Client: The target is a GNAT family acetyltransferase from Pseudomonadota: MLGLPAIRLATPADAQAIAALSRDAIERGLHWRYTPARILAAIRSRTTNVAVAHGTGALHAFAIMDYGDTTAHLVLLGVQTTQRRRGLGARLLTWLEDAARIAGIERVDVECRADNPGAIAFYRRCGYRVQGVFPHYYEGRIDAVRLAKTLLQDAPDRDQM

The starting minibinder is: MTKEEFVQLIEQFKKMLLSSDPKSPSGKRYRRATRRRVEDLWAKEFGGEDQDMLQALRDDLLA

Predicted structure:
Amino acid sequence: MLGLPAIRLATPADAQAIAALSRDAIERGLHWRYTPARILAAIRSRTTNVAVAHGTGALHAFAIMDYGDTTAHLVLLGVQTTQRRRGLGARLLTWLEDAARIAGIERVDVECRADNPGAIAFYRRCGYRVQGVFPHYYEGRIDAVRLAKTLLQDAPDRDQM
Amino acid sequence: MTKEEFVQLIEQFKKMLLSSDPKSPSGKRYRRATRRRVEDLWAKEFGGEDQDMLQALRDDLLA
Repeated sequence: MLGLPAIRLATPADAQAIAALSRDAIERGLHWRYTPARILAAIRSRTTNVAVAHGTGALHAFAIMDYGDTTAHLVLLGVQTTQRRRGLGARLLTWLEDAARIAGIERVDVECRADNPGAIAFYRRCGYRVQGVFPHYYEGRIDAVRLAKTLLQDAPDRDQM
Repeated sequence: MTKEEFVQLIEQFKKMLLSSDPKSPSGKRYRRATRRRVEDLWAKEFGGEDQDMLQALRDDLLA
């Protein structure tokens, strides 16, 4: 904790703050789908992890990841506007990816708005590759870009020891 | 990594394991691989410390 926000799994007490951040940072220009009730359901879901990054008692970032048999889907990744460009998004994503890779998940999929080139650039910097475009994906009017990242199996690194 | 962070990792794994059938070949592979990686990571981060805690976490993971 070298002055960086702590990352942990969300609890029900986090649901209101997560929902507000989703509304303000991710769902701008769309109907608010990730309400507190929906976030709470995700926190309680047996096949979903919700992660948060808190700094000085405030929510700075969150992510939601769903799991299938060998794949995971990054449902949301949101960072407070005032906390952007400090690597929080990448830290959250790496935190979730590392656990998924250790458990044997082979690929992470994500969609983001085509009208958000910053998000596309972010995922590409994190090793995601564009796979295609889903026309009119969001509310029938905003295209989604699909990206994916292959997770390489983590073996104990004997060469570094 | 702190032991609290390790517990968070175990909690993440539980959600991933529940997404697969424990009797299927892929589900069995995930459980074996996850158990091995948990043991390896503990040894790397904490050595031989608190083996009773490690055992409890492994039991919780695969319950």

Consultant: None of these binders has been made or assayed, so every structure and binding effect is a prediction.

Client: In the first round, the binder changes lysine 15 to glycine and methionine 16 to alanine. What happens?

Consultant: Predicted binding is reduced. Neither design can be placed reliably on the target, so contacts offer no explanation.

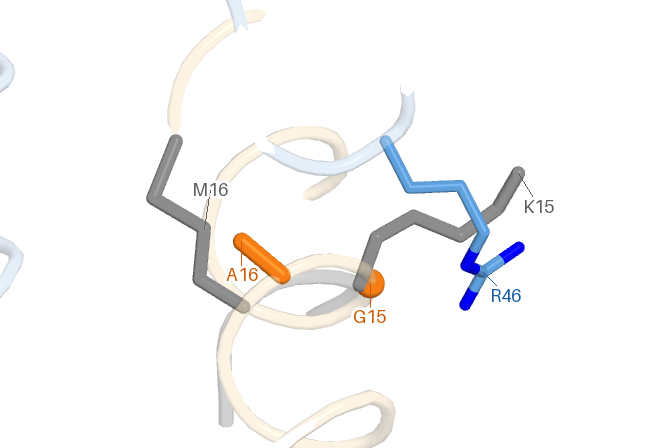
Lysine 15 to glycine and methionine 16 to alanine near target Arg46, with the old binder overlaid on the new pose, old side chains gray, new ones orange and target residues blue. Dashes in these pictures mark polar contacts in a single prediction; the text goes by what most predictions agree on, which may be fewer bonds.

Client: What about glutamine 8 to aspartate?

Consultant: The calculation disfavors it relative to the start. The binder's placement stays uncertain, and so does the cause.

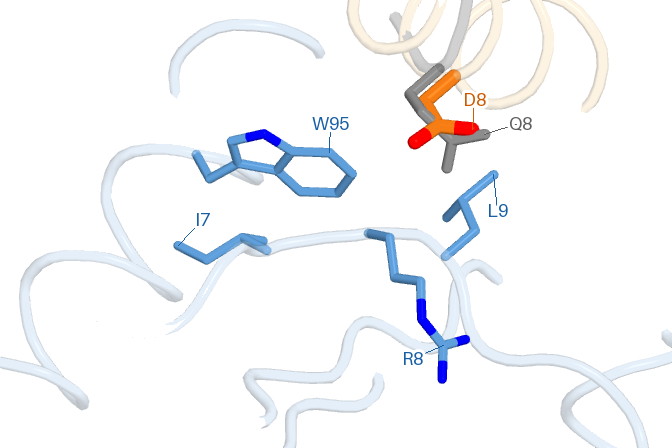
Glutamine 8 to aspartate, with target Arg8, Leu9 and Trp95.

Client: And glutamine 8 to phenylalanine?

Consultant: Predicted affinity decreases. An aromatic ring fails to help, just as the acid does, again without a dependable structure to interpret.

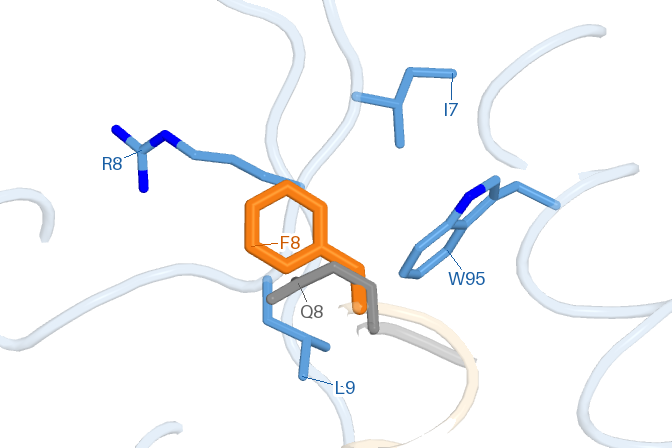
Glutamine 8 to phenylalanine, with target Arg8, Leu9 and Trp95.

Client: How does methionine 16 to isoleucine fare?

Consultant: The design is far more likely to bind, by the model, and becomes the running best. It now has a well-defined pose, with Ile16 on its first helix nestled against target Tyr67, Ala99, Ala103 and Ile105. A branched, less flexible side chain probably fits this nonpolar patch better than methionine.

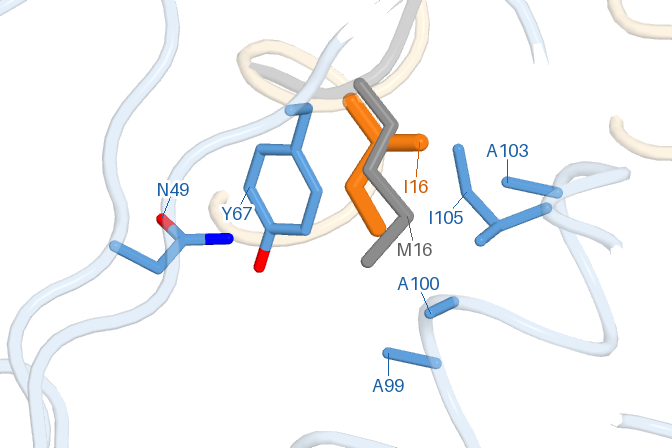
Methionine 16 to isoleucine, with target Tyr67, Ala99, Ala103 and Ile105.

Client: Building on that, serine 20 to valine?

Consultant: That swap is predicted to destabilize the complex. In a binder loop, Ser20 only grazes target Asp69, whereas valine presses against it. A greasy group may be a poor neighbor for a carboxylate that prefers water.

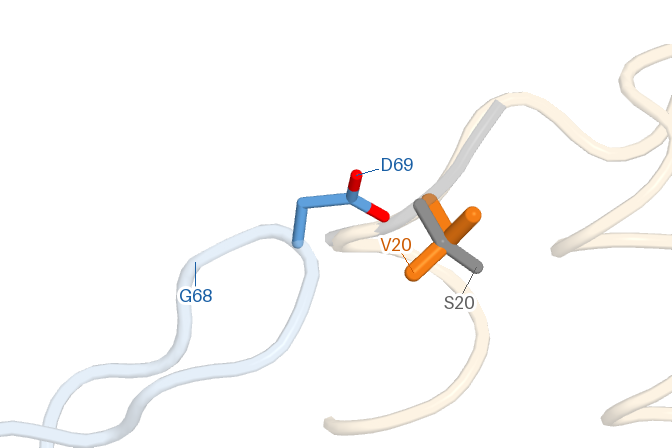
Serine 20 to valine, with target Gly68 and Asp69.

Client: What about glutamine 12 to arginine with phenylalanine 13 to histidine?

Consultant: Predicted affinity decreases sharply. In the running best's first helix, Gln12 lies against target Leu9, Asn49, Trp95 and Ala99, its backbone hydrogen bonding to Asn49, while Phe13 covers target Ala99 and Ile102. After the swaps, the pose becomes unreliable. Added charge and polarity plausibly suit this largely nonpolar surface badly, though either swap could be responsible.

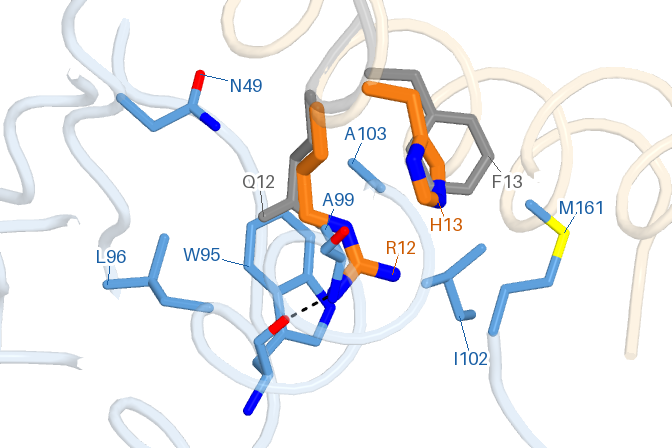
Glutamine 12 to arginine and phenylalanine 13 to histidine, with target Asn49, Trp95, Ala99 and Ile102.

Client: And serine 26 to alanine?

Consultant: Predicted binding is essentially unchanged, and the running best keeps serine. This second-helix residue brushes target Asp69, while alanine makes no lasting contact, suggesting that the touch contributes little.

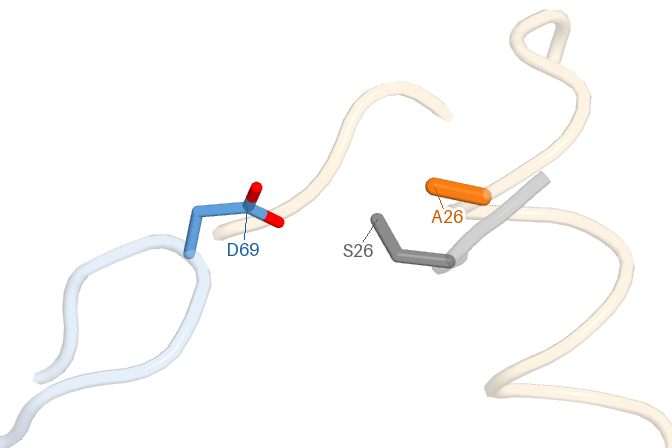
Serine 26 to alanine, with target Asp69.

Client: This round pairs glutamine 12 to methionine with arginine 37 to methionine. What follows?

Consultant: The pair is disfavored by the calculation. Binder Met12 keeps most of glutamine's contacts, trading target Ala99 for Leu96. On the second helix, Met37 rests on target Ile102 as arginine does. Binder Tyr30 even gains hydrogen bonds to target Glu106 and the Gly104 backbone, so the contacts don't explain the decline.

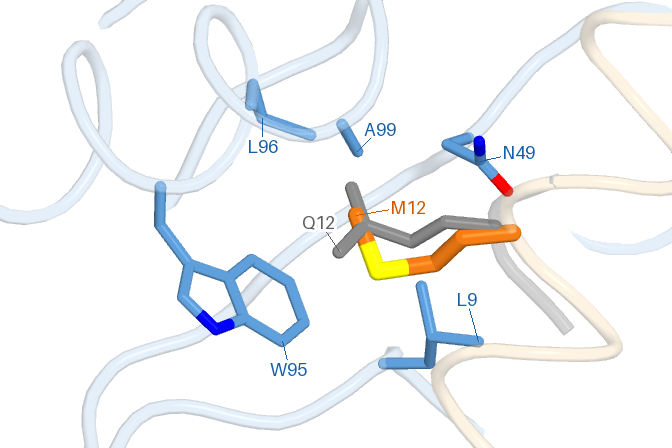
Glutamine 12 to methionine, with target Leu9, Asn49, Trp95, Leu96 and Ala99.

Client: What does phenylalanine 13 to leucine do?

Consultant: Predicted affinity increases greatly, and Leu13 joins Ile16 in the running best. Leucine keeps the contacts with target Ala99 and Ile102 and adds Ala103. Elsewhere, binder Leu9 reaches target Ile102 and binder Arg36 forms a salt bridge with target Asp154, while binder Tyr30 leaves target Gly104. The smaller side chain may let the helices fit together more snugly.

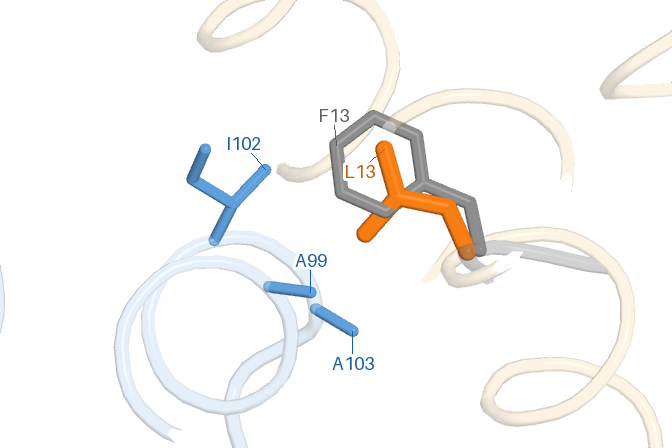
Phenylalanine 13 to leucine, with target Ala99, Ile102 and Ala103.

Client: How about glutamine 8 to tyrosine plus arginine 37 to phenylalanine?

Consultant: By the model, this design is much less likely to bind. In the running best, Gln8 hydrogen bonds to the backbone of target Leu9, and Arg37 to that of target Ile102, while also pairing with target Asp154. Tyrosine instead leans on target Arg8, Leu9 and Trp95, and phenylalanine on Ile102. Losing the polar bonds may be the cost, but binder Leu9 and Leu13 also lose contacts, and neither swap is isolated.

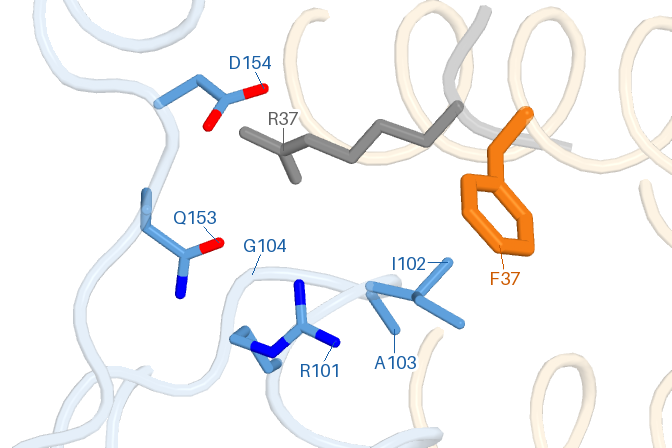
Arginine 37 to phenylalanine, with target Ile102 and Asp154.

Client: And arginine 37 to methionine alone?

Consultant: Predicted binding is reduced. Methionine still touches target Ile102, but its side chain can neither donate a hydrogen bond to that backbone nor pair with target Asp154. Binder Arg36 loses its salt bridge too. Nonpolar contact alone appears insufficient here.

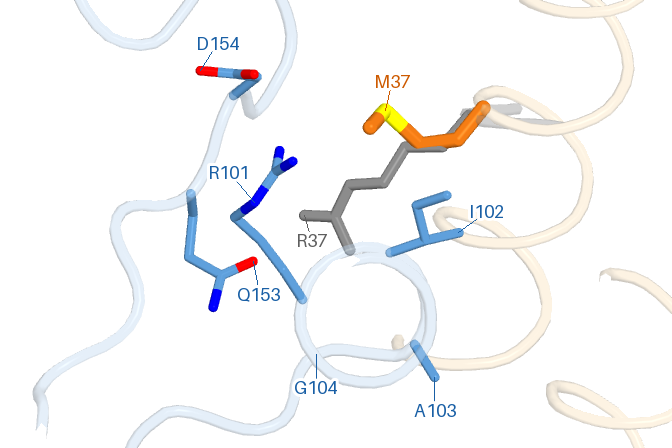
Arginine 37 to methionine, with target Ile102 and Asp154.

Client: What comes of glutamine 8 to glutamate with isoleucine 16 to alanine?

Consultant: Together they are predicted to destabilize the complex severely. Binder Glu8 retains the bond to target Leu9 and adds contact with target Arg8. Binder Ala16, however, reaches only target Tyr67, giving up Ala99, Ala103 and Ile105, and the salt bridges to target Asp154 disappear. An underfilled nonpolar patch is a likely cause, although glutamate may contribute.

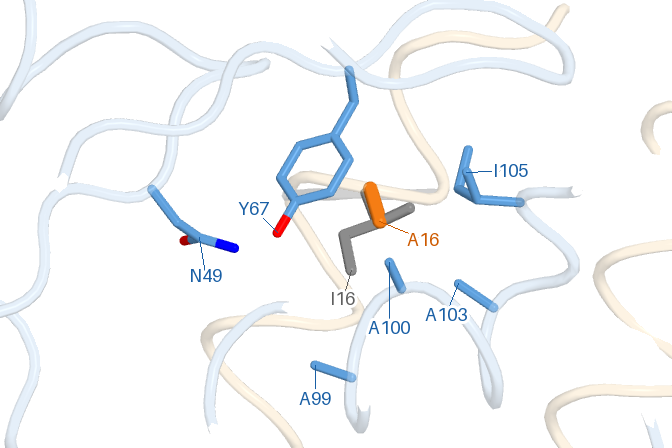
Isoleucine 16 to alanine, with target Tyr67, Ala99, Ala103 and Ile105.

Client: What about leucine 18 to phenylalanine?

Consultant: Predicted affinity stays about level, so leucine remains. Late in the binder's first helix, Leu18 rests against target Arg46. Phenylalanine also reaches target Thr47, as binder Ser19 now does, but the salt bridges to target Asp154 are lost. These changes may offset each other.

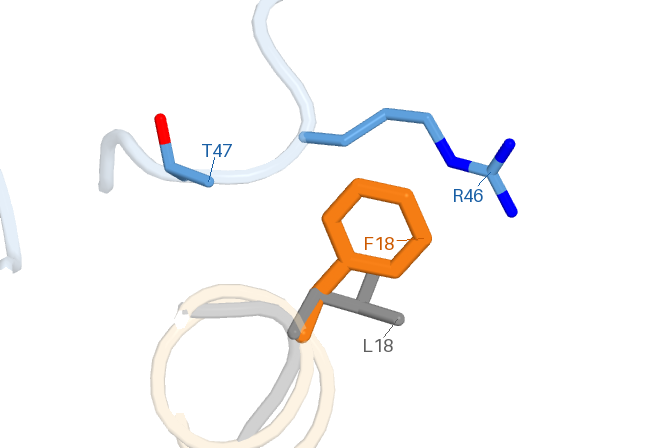
Leucine 18 to phenylalanine, with target Arg46 and Thr47.

Client: And arginine 37 to leucine?

Consultant: The calculation strongly disfavors it. Leucine stays against target Ile102, but the hydrogen bond goes, along with the salt bridges to target Asp154. Methionine loses the same interactions, so they don't explain why leucine costs more.

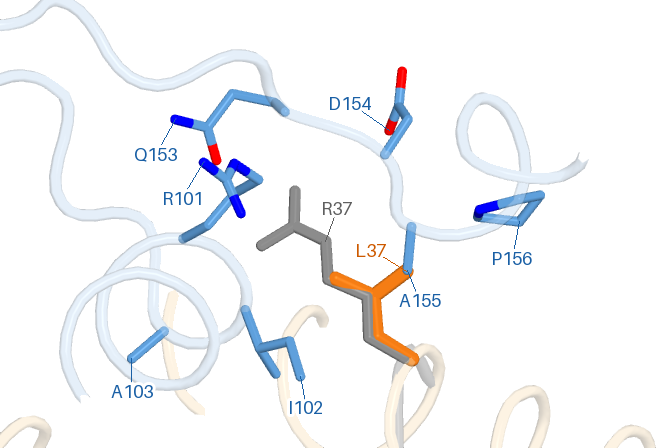
Arginine 37 to leucine, with target Ile102 and Asp154.

Client: How does a round with threonine 34 to isoleucine and aspartate 60 to lysine go?

Consultant: Predicted binding is greatly reduced. Binder position 34, on the second helix, touches target Ala103 either way, and position 60, on the third, has no stable target contact in either form. The salt bridges to target Asp154 vanish while other contacts appear, including a hydrogen bond from binder Ser26 to target Asp69. None of this clearly accounts for so large a drop.

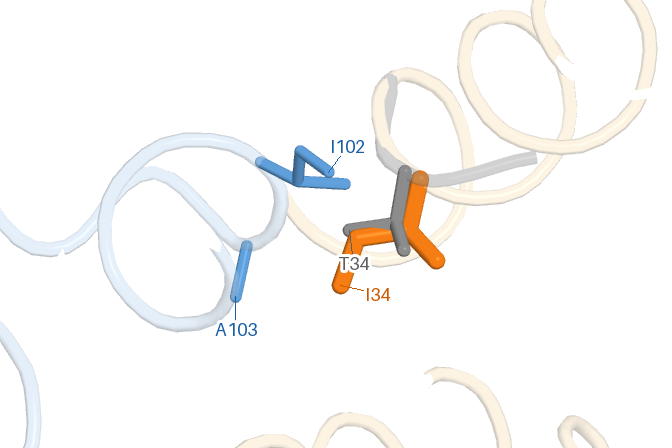
Threonine 34 to isoleucine, with target Ile102 and Ala103.

Client: What about leucine 17 to valine with arginine 37 to glycine?

Consultant: Predicted affinity decreases steeply. Binder position 17 loses its faint touch on target Ala103. Gly37 only skims target Ile102, without arginine's hydrogen bond or salt bridge, and contacts shift around binder Leu18 and Ser19. Both new residues also favor helices less, which could weaken the fold, but their effects can't be separated.

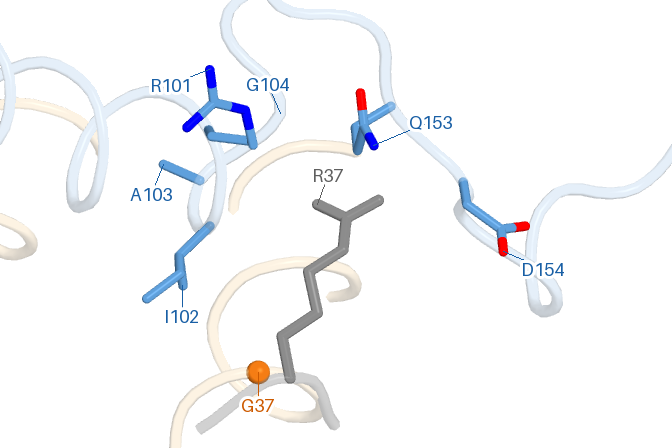
Arginine 37 to glycine, with target Ile102 and Asp154.

Client: And leucine 18 to proline?

Consultant: This makes binding less likely, by the model. Leucine's firm contact with target Arg46 gives way to glancing ones with Arg46 and Thr47. Proline lacks a backbone amide hydrogen, so a disturbed helix may matter more than the lighter contact.

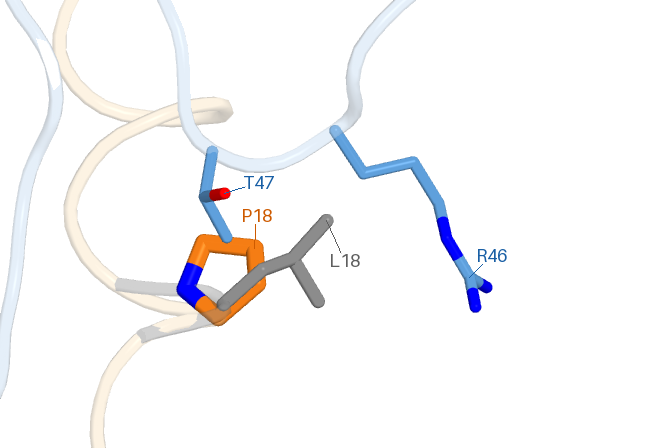
Leucine 18 to proline, with target Arg46 and Thr47.

Client: What about leucine 18 to alanine with serine 19 to alanine?

Consultant: Predicted binding is improved, and both swaps enter the running best. Binder Ala18 just brushes target Arg46 and Thr47. Ala19 gives up serine's hydrogen bond to the target Gly68 backbone, yet stays against Tyr67 and Gly68 and adds Thr47. Alanine may steady the end of the first helix while fitting closely, though neither swap can take sole credit.

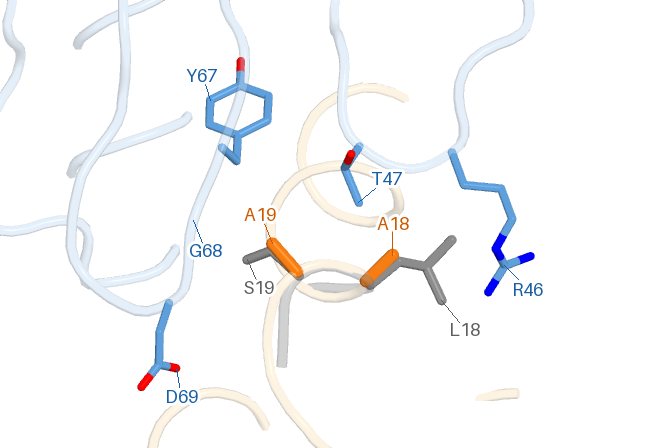
Leucine 18 to alanine and serine 19 to alanine, with target Arg46, Thr47, Tyr67 and Gly68.

Client: Which design comes out best overall?

Consultant: The one carrying Leu13, Ile16, Ala18 and Ala19, which has a confidently modelled interface and far better predicted binding than the start: MTKEEFVQLIEQLKKILAASDPKSPSGKRYRRATRRRVEDLWAKEFGGEDQDMLQALRDDLLA

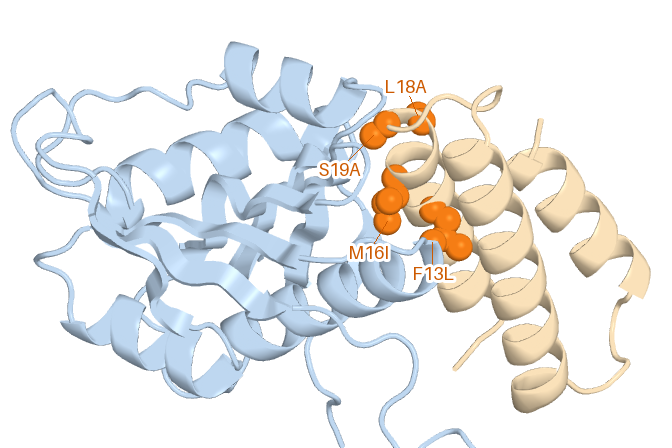
The whole final complex, with the target pale blue, the binder pale orange and side chains that differ from the start as orange spheres.

Client: So what does this target want from a binder?

Consultant: The predictions favor a helix that lays medium-sized aliphatic side chains on the target patch formed by Tyr67, Ala99, Ile102, Ala103 and Ile105. Binder Ile16 and Leu13 bring the largest gains, with binder Leu9 alongside and alanines at 18 and 19 finishing the helix.

Around that core, the favored design hydrogen bonds to the target's backbone: binder Gln8 to target Leu9, binder Lys15 to target Ile43, Ser45 and Thr48, and binder Arg37 to target Ile102. Binder Gln12 fits beside target Asn49 and Trp95. Every variant replacing Arg37 is disfavored, and its hydrogen bond may matter more than its salt bridge, which is absent from the final interface.

On the binder, the predictions argue against aspartate or phenylalanine at 8, proline at 18, valine at 20 and nonpolar residues at 37. Less certainly, because the swaps come in pairs, they also argue against shrinking position 16 or adding charge and polarity at 12 and 13.